Scientist: The target is a lipoyl-binding domain-containing protein from Brevibacillus, possibly just one domain of it: MPIAVKVPKLGSSVKSGVLVRWLKEVGSFVAEGEAIAEIETEKITLDVEAPATGMIMIHYVSEEEIFSLDAVIALIEAV

The starting nanobody, numbered sequentially along its chain, is: QVQLVESGGGLVQAGGSLRLSCAASGRTDLIAVTGWFRQAPGKERESVAAIRRFGDRTHYADSVKGRFTISRDNSKNTVYLQMNSLKPEDTAVYYCAAARRMSGTGPEAYDYWGQGTQVTVSS

This is the structural model for those sequences.
Amino acid sequence: MPIAVKVPKLGSSVKSGVLVRWLKEVGSFVAEGEAIAEIETEKITLDVEAPATGMIMIHYVSEEEIFSLDAVIALIEAV
Amino acid sequence: QVQLVESGGGLVQAGGSLRLSCAASGRTDLIAVTGWFRQAPGKERESVAAIRRFGDRTHYADSVKGRFTISRDNSKNTVYLQMNSLKPEDTAVYYCAAARRMSGTGPEAYDYWGQGTQVTVSS
């Protein structure tokens, strides 16, 4: 089952972030709660955690790219 | 589309200061990094400084370190270049540039460009 990865809501005033780096590559197997991306926003830097155990199938956002915090940034095929 | 408009250029004596401004409009949500470049007659365009949209990371050319300071005000979609201790060698057209992704320091890494502002430093 494909599961969308999104940044947790950070309040209504924070709309964009930059993906600093991917901590896990496409094809990596990850556990729920494992950090998979580092994000920088105007207010904070945070890690995005895997929402489910499974394999990372795709990265939708490149490293150092600005993106909307409403966006799906990766897809995990859950086990 | 992103539009960038530089201001603050002019004529100044050696040892003087100027502050350049780069105002962004349009799809400013597409800007991850803003940089300043300069080009003197007969020379290639060169990186001067860059600042990321978020966080504290900046870059400076060796020739301007300690003299120039890049800063930003995201509430105004504006990036500044404070130029102190100006030298005749700093004479150039200064360009603001912005990119959707920080992929390198050269001009080829930037997606959007202003029309430039002239800075002339007299001895």

All structures and outcomes here are computed, judged by a prediction model's interface score rather than by experiment.

What does R100F, in the binder's CDR3, do?

Colleague: Predicted binding is reduced. The model cannot place the nanobody reliably with either arginine or phenylalanine there, so no contacts explain the drop. The starting design remains our template, the best so far.

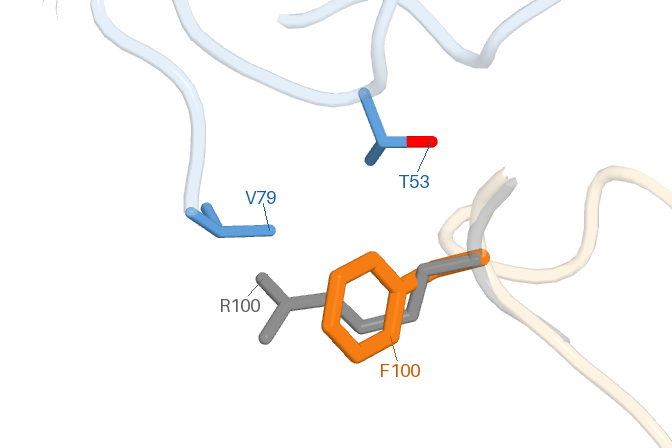
R100F, with the old binder laid onto the new pose, showing the old side chain in gray, the new in orange, and target Thr53 and Val79 in blue. Throughout, dashed lines are the polar contacts of just the one model drawn; the discussion ignores those that don't recur across predictions.

Scientist: What about R57I in CDR2 together with R101N in CDR3?

Colleague: That variant comes out behind in the prediction. It removes two positive charges, but the pose stays uncertain and neither mutation can be blamed individually.

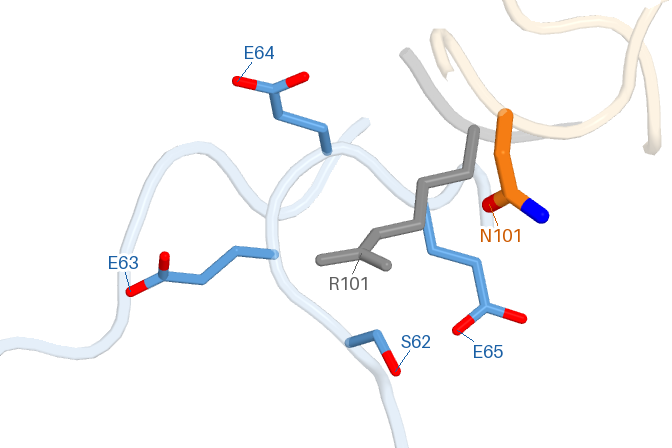
R101N beside target Ser62, Glu63, Glu64 and Glu65.

Scientist: And R57P alone?

Colleague: It is inferior by the score. Proline removes a charge and restricts the CDR2 backbone, but without a dependable pose I cannot say whether either matters.

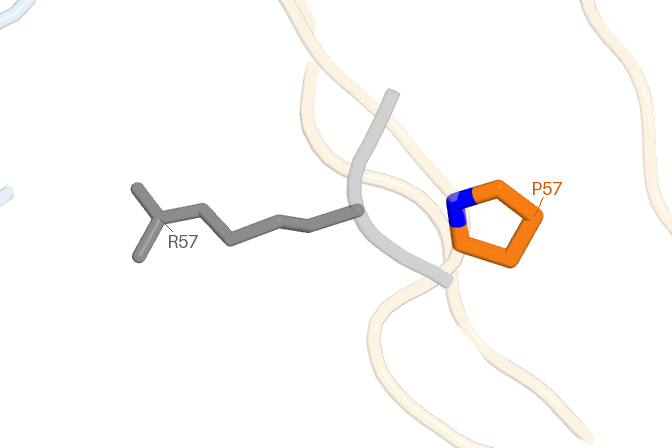
R57P, with the old binder laid onto the new pose and no target residue near enough to draw.

Scientist: How does R100G fare?

Colleague: Predicted binding is improved, and this variant becomes the template. A defined pose emerges, in which the backbone of binder Gly100 hydrogen-bonds to the backbone of Ile66, on a target strand. Arginine and phenylalanine are both bulky, so losing the side chain may let the two main chains approach.

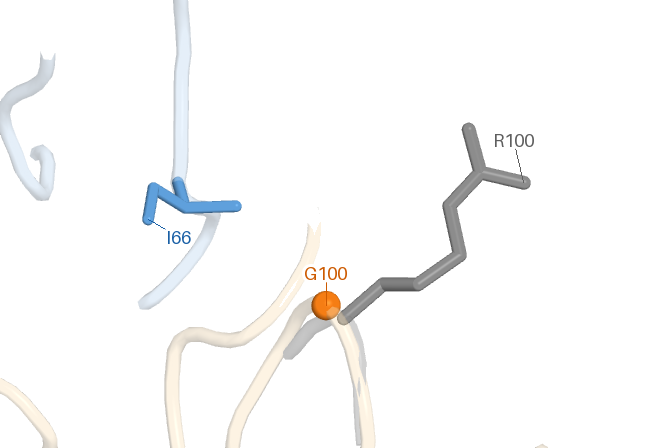
R100G beside target Ile66.

Scientist: With Gly100 in place, what does D29Y in CDR1 do?

Colleague: It falls far behind in the prediction. Binder Asp29 only grazes target Ser16 and Ile66, yet with tyrosine the pose becomes uncertain. Such light contacts do not explain the loss; perhaps aspartate helps shape its own loop.

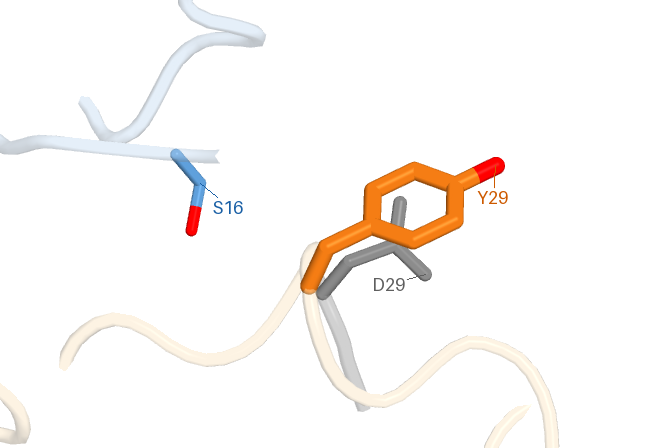
D29Y beside target Ser16.

Scientist: What happens with F54P in CDR2?

Colleague: Predicted binding is sharply reduced. Binder Phe54 lies across target Ser16, Gly17, Val18, Glu40, Thr41 and Glu42, and with proline no reliable pose remains. A broad ring probably suits this patch, where the target's glycine leaves room to lie close. Proline covers much less and may also distort the loop.

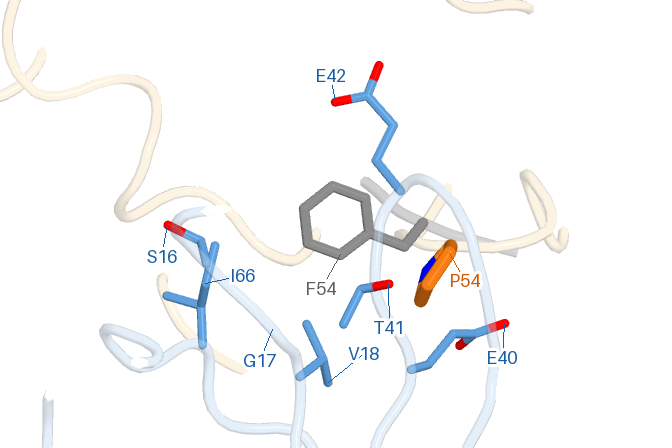
F54P, laid onto the earlier design's pose, with target residues including Gly17, Val18, Glu40 and Thr41.

Scientist: Suppose we combine A32I in CDR1 with R101H in CDR3?

Colleague: The pair is far inferior by the score. In the template, binder Ala32 rests against target Ile66, while binder Arg101 lies along target Ser62, Glu64 and Glu65 and hydrogen-bonds to the Glu63 backbone. The variant has no settled pose. Isoleucine could crowd the interface, and the shorter, mostly neutral histidine could suit that acidic stretch poorly, but the effects cannot be separated.

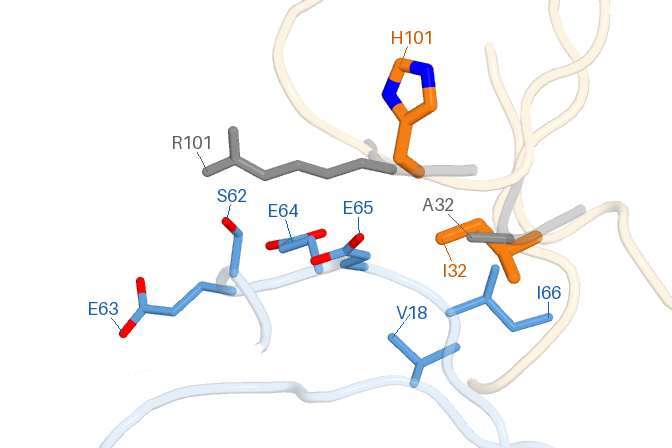
R101H and A32I with target Val18 and the stretch from Ser62 to Ile66.

Scientist: What about L30Y in CDR1?

Colleague: Predicted binding drops steeply. Binder Leu30 just brushes target Ile66, and with tyrosine the model loses the pose. The larger, more polar ring may disturb the loop's packing, though the contacts do not show that.

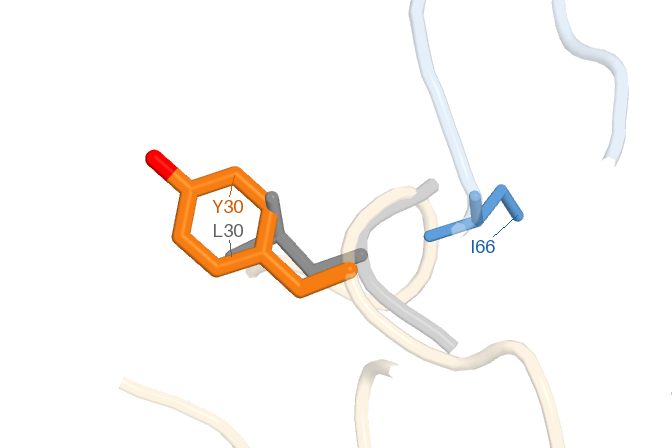
L30Y beside target Ile66.

Scientist: And its neighbor, with I31T?

Colleague: That comes out behind in the prediction. Binder Ile31 also meets target Ile66 only lightly, and threonine leaves the placement uncertain. Threonine keeps the branched shape but is smaller and polar, so hydrophobic bulk may be useful here.

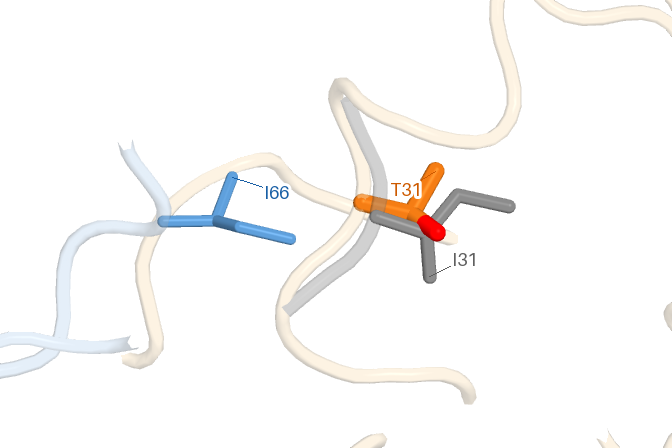
I31T beside target Ile66.

Scientist: What does R57H do on this template?

Colleague: It is inferior by the score. Binder Arg57 forms salt bridges with target Glu40 and Glu64, whereas histidine gives no trustworthy pose. It probably lacks the reach and steady positive charge to serve those carboxylates, as would the isoleucine and proline seen earlier.

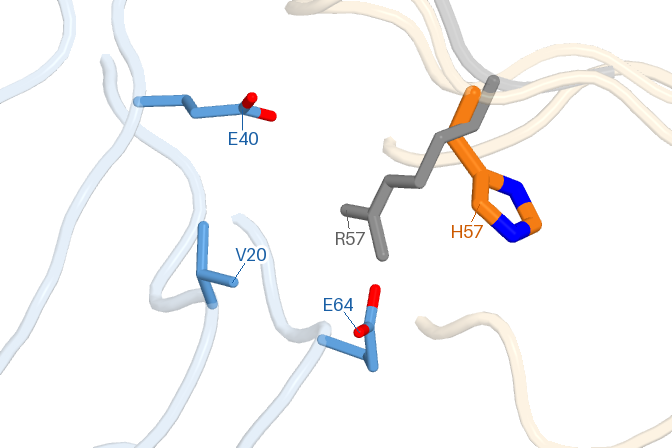
R57H with target Val20, Glu40 and Glu64.

Scientist: How about G55N in CDR2?

Colleague: Predicted binding is greatly reduced. The backbone of binder Gly55 hydrogen-bonds to target Glu40, and with asparagine the pose is no longer dependable. The loop may need glycine's flexibility or small size to present that backbone.

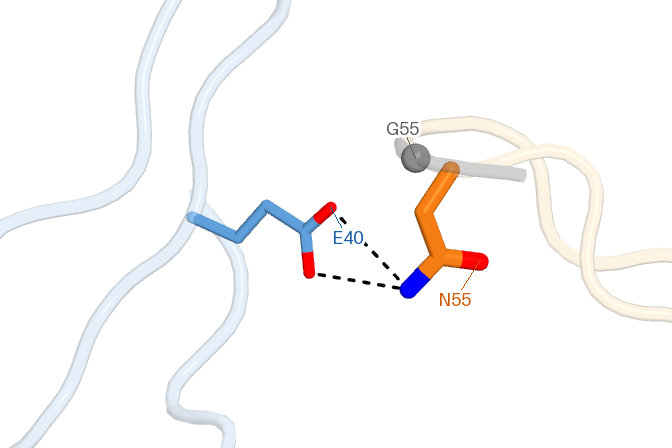
G55N beside target Glu40.

Scientist: What if F54I and R57W go in together?

Colleague: The variant lands far behind in the prediction, with no clear pose. It gives up both the ring that spans the target patch around Gly17 and the charge that pairs with target Glu40 and Glu64. Either could be responsible, as each position has already fared poorly when mutated alone.

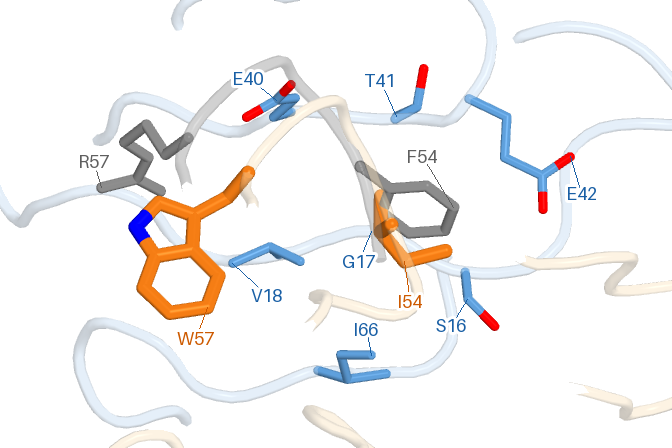
F54I and R57W with target residues including Gly17, Val18, Glu40 and Thr41.

Scientist: What does M102W in CDR3 give?

Colleague: Predicted binding is greatly improved, and Trp102 joins Gly100 in the template. Like methionine, tryptophan sits against target Glu64 and makes a backbone-to-backbone hydrogen bond with it. The differences appear in CDR2. Binder Arg52 gains contact with target Val18 and a salt bridge to Glu40, while binder Arg57 gives up its Glu40 bridge and settles against Glu64. I infer that the large, rigid ring helps organize the arginines around these glutamates.

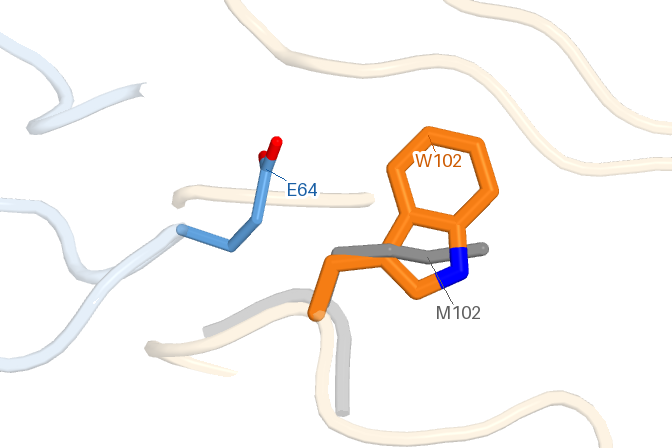
M102W beside target Glu64.

Scientist: From there, what about A32Y?

Colleague: It is far inferior by the score. Binder Ala32 contacts only target Ile66, whereas tyrosine also reaches Val18 and Glu64, hydrogen-bonding to the latter. But binder Arg52 loses its Val18 contact and Glu40 salt bridge, and binder Arg57 no longer lies against Glu64. The ring seems to compete with the arginines for space, so one residue's new contacts can cost its neighbors more useful ones.

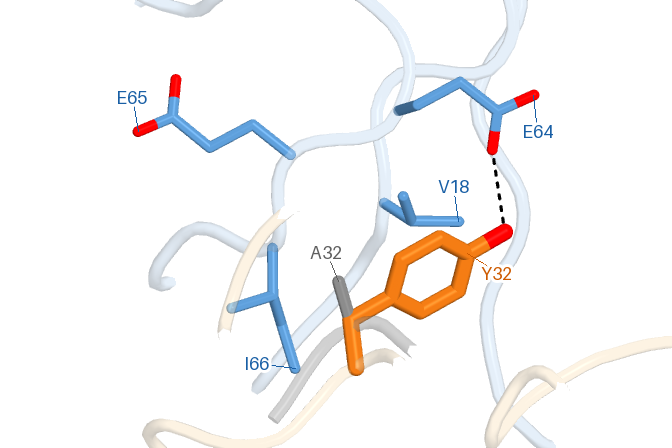
A32Y with target Val18, Glu64, Glu65 and Ile66.

Scientist: And D29N?

Colleague: Predicted binding is sharply reduced. Asparagine skims target Ser16 and Ile66 just as aspartate does, yet binder Arg57 and Trp102 both lose their packing against target Glu64. The local contacts do not account for this. Since tyrosine and the similarly sized asparagine both fare badly, the negative charge may matter, perhaps by holding the binder's loops in position.

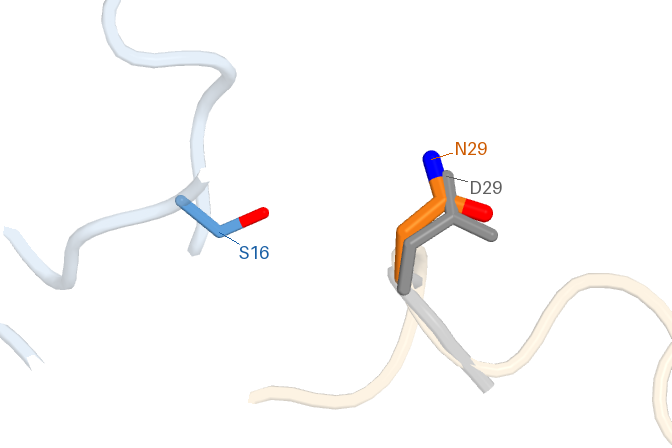
D29N beside target Ser16.

Scientist: How do R53V in CDR2 and R101K in CDR3 fare together?

Colleague: They come out ahead in the prediction, and both enter the template. Binder Arg53 only grazes target Ile66, while valine lightly touches both Val18 and Ile66, plausible company for a small hydrophobic side chain. Binder Lys101 keeps the positive charge and the contacts with target Ser62 and Glu65, but loses arginine's Glu64 contact and its hydrogen bond to the Glu63 backbone. The contacts give no clear reason for the gain, and neither mutation can take sole credit.

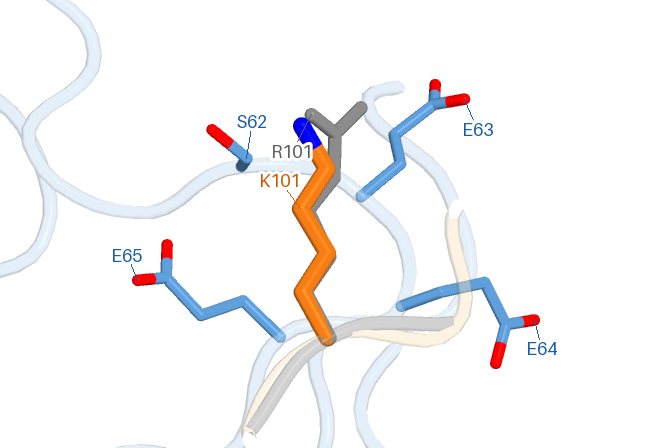
R101K beside target Ser62, Glu63, Glu64 and Glu65.

Scientist: What does R52S in CDR2 do?

Colleague: The variant is far inferior by the score. Binder Arg52 lies against target Val18 and forms salt bridges with both Glu40 and Glu64, while serine makes no lasting contact. Binder Arg57 and Trp102 also lose their packing on Glu64. Arginine seems well matched here, offering a long stem for the valine and a charged tip for the glutamates.

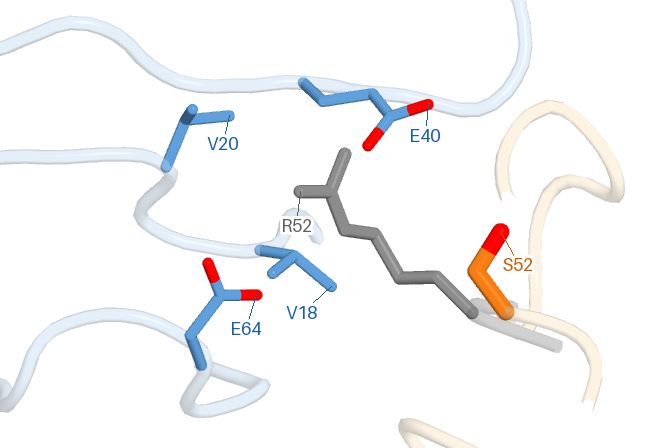
R52S with target Val18, Val20, Glu40 and Glu64.

Scientist: And K101Y?

Colleague: Predicted binding is greatly reduced. Tyrosine sits against target Ser62 and Glu65 just as lysine does, so the contacts alone do not explain it. The lost positive charge is a likely cause, given the target's run of Glu63, Glu64 and Glu65. That fits the asparagine and histidine variants too, although each carries a second mutation.

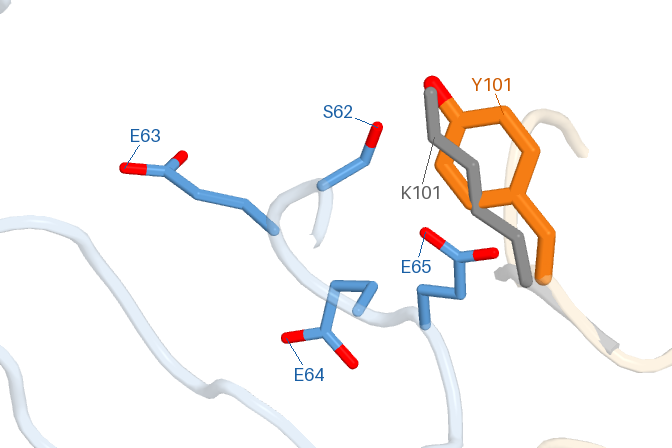
K101Y beside target Ser62, Glu63, Glu64 and Glu65.

Scientist: Which design is best overall?

Colleague: The one carrying R53V, R100G, R101K and M102W. It is far ahead of the starting nanobody in the prediction and has a confidently modelled interface.

Its sequence is: QVQLVESGGGLVQAGGSLRLSCAASGRTDLIAVTGWFRQAPGKERESVAAIRVFGDRTHYADSVKGRFTISRDNSKNTVYLQMNSLKPEDTAVYYCAAAGKWSGTGPEAYDYWGQGTQVTVSS

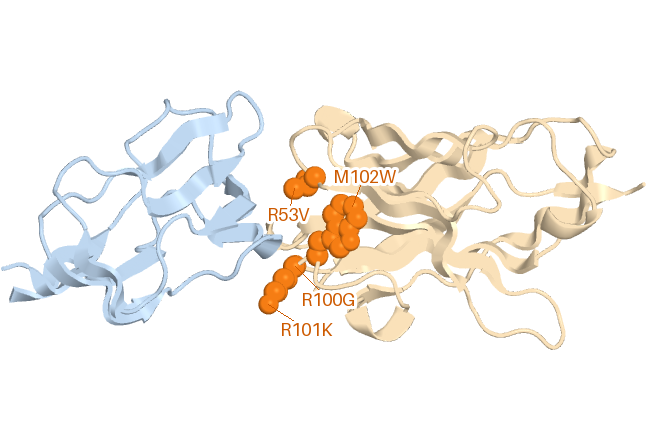
The final complex, with the target in pale blue, the binder in pale orange and side chains that differ from the start as orange spheres.

Scientist: So what does this target want from a binder?

Colleague: The predictions favor positive charge around its glutamates and a close approach to its strands. In the binder's CDR2, that means Arg52 bridging target Glu40 and Glu64, with Arg57 also pairing with Glu64. They favor the broad ring of binder Phe54 over the target patch around Gly17, and glycine at binder position 55 for the backbone bond to target Glu40. Framework Asn74 adds a hydrogen bond to target Glu42, though no variant tests it.

In CDR3, they favor Gly100 and Trp102, whose backbones bond to those of target Ile66 and Glu64, with a long, positive side chain between them at 101. Valine at binder position 53 is supported only in combination with Lys101.

They disfavor bulk at binder positions 32 and 100, loss of charge at 52, 57 or 101, and replacement of Phe54 or Gly55. The binder's Asp29, Leu30 and Ile31 are also best kept: they hardly touch the target, yet every mutation tried there reduces predicted binding.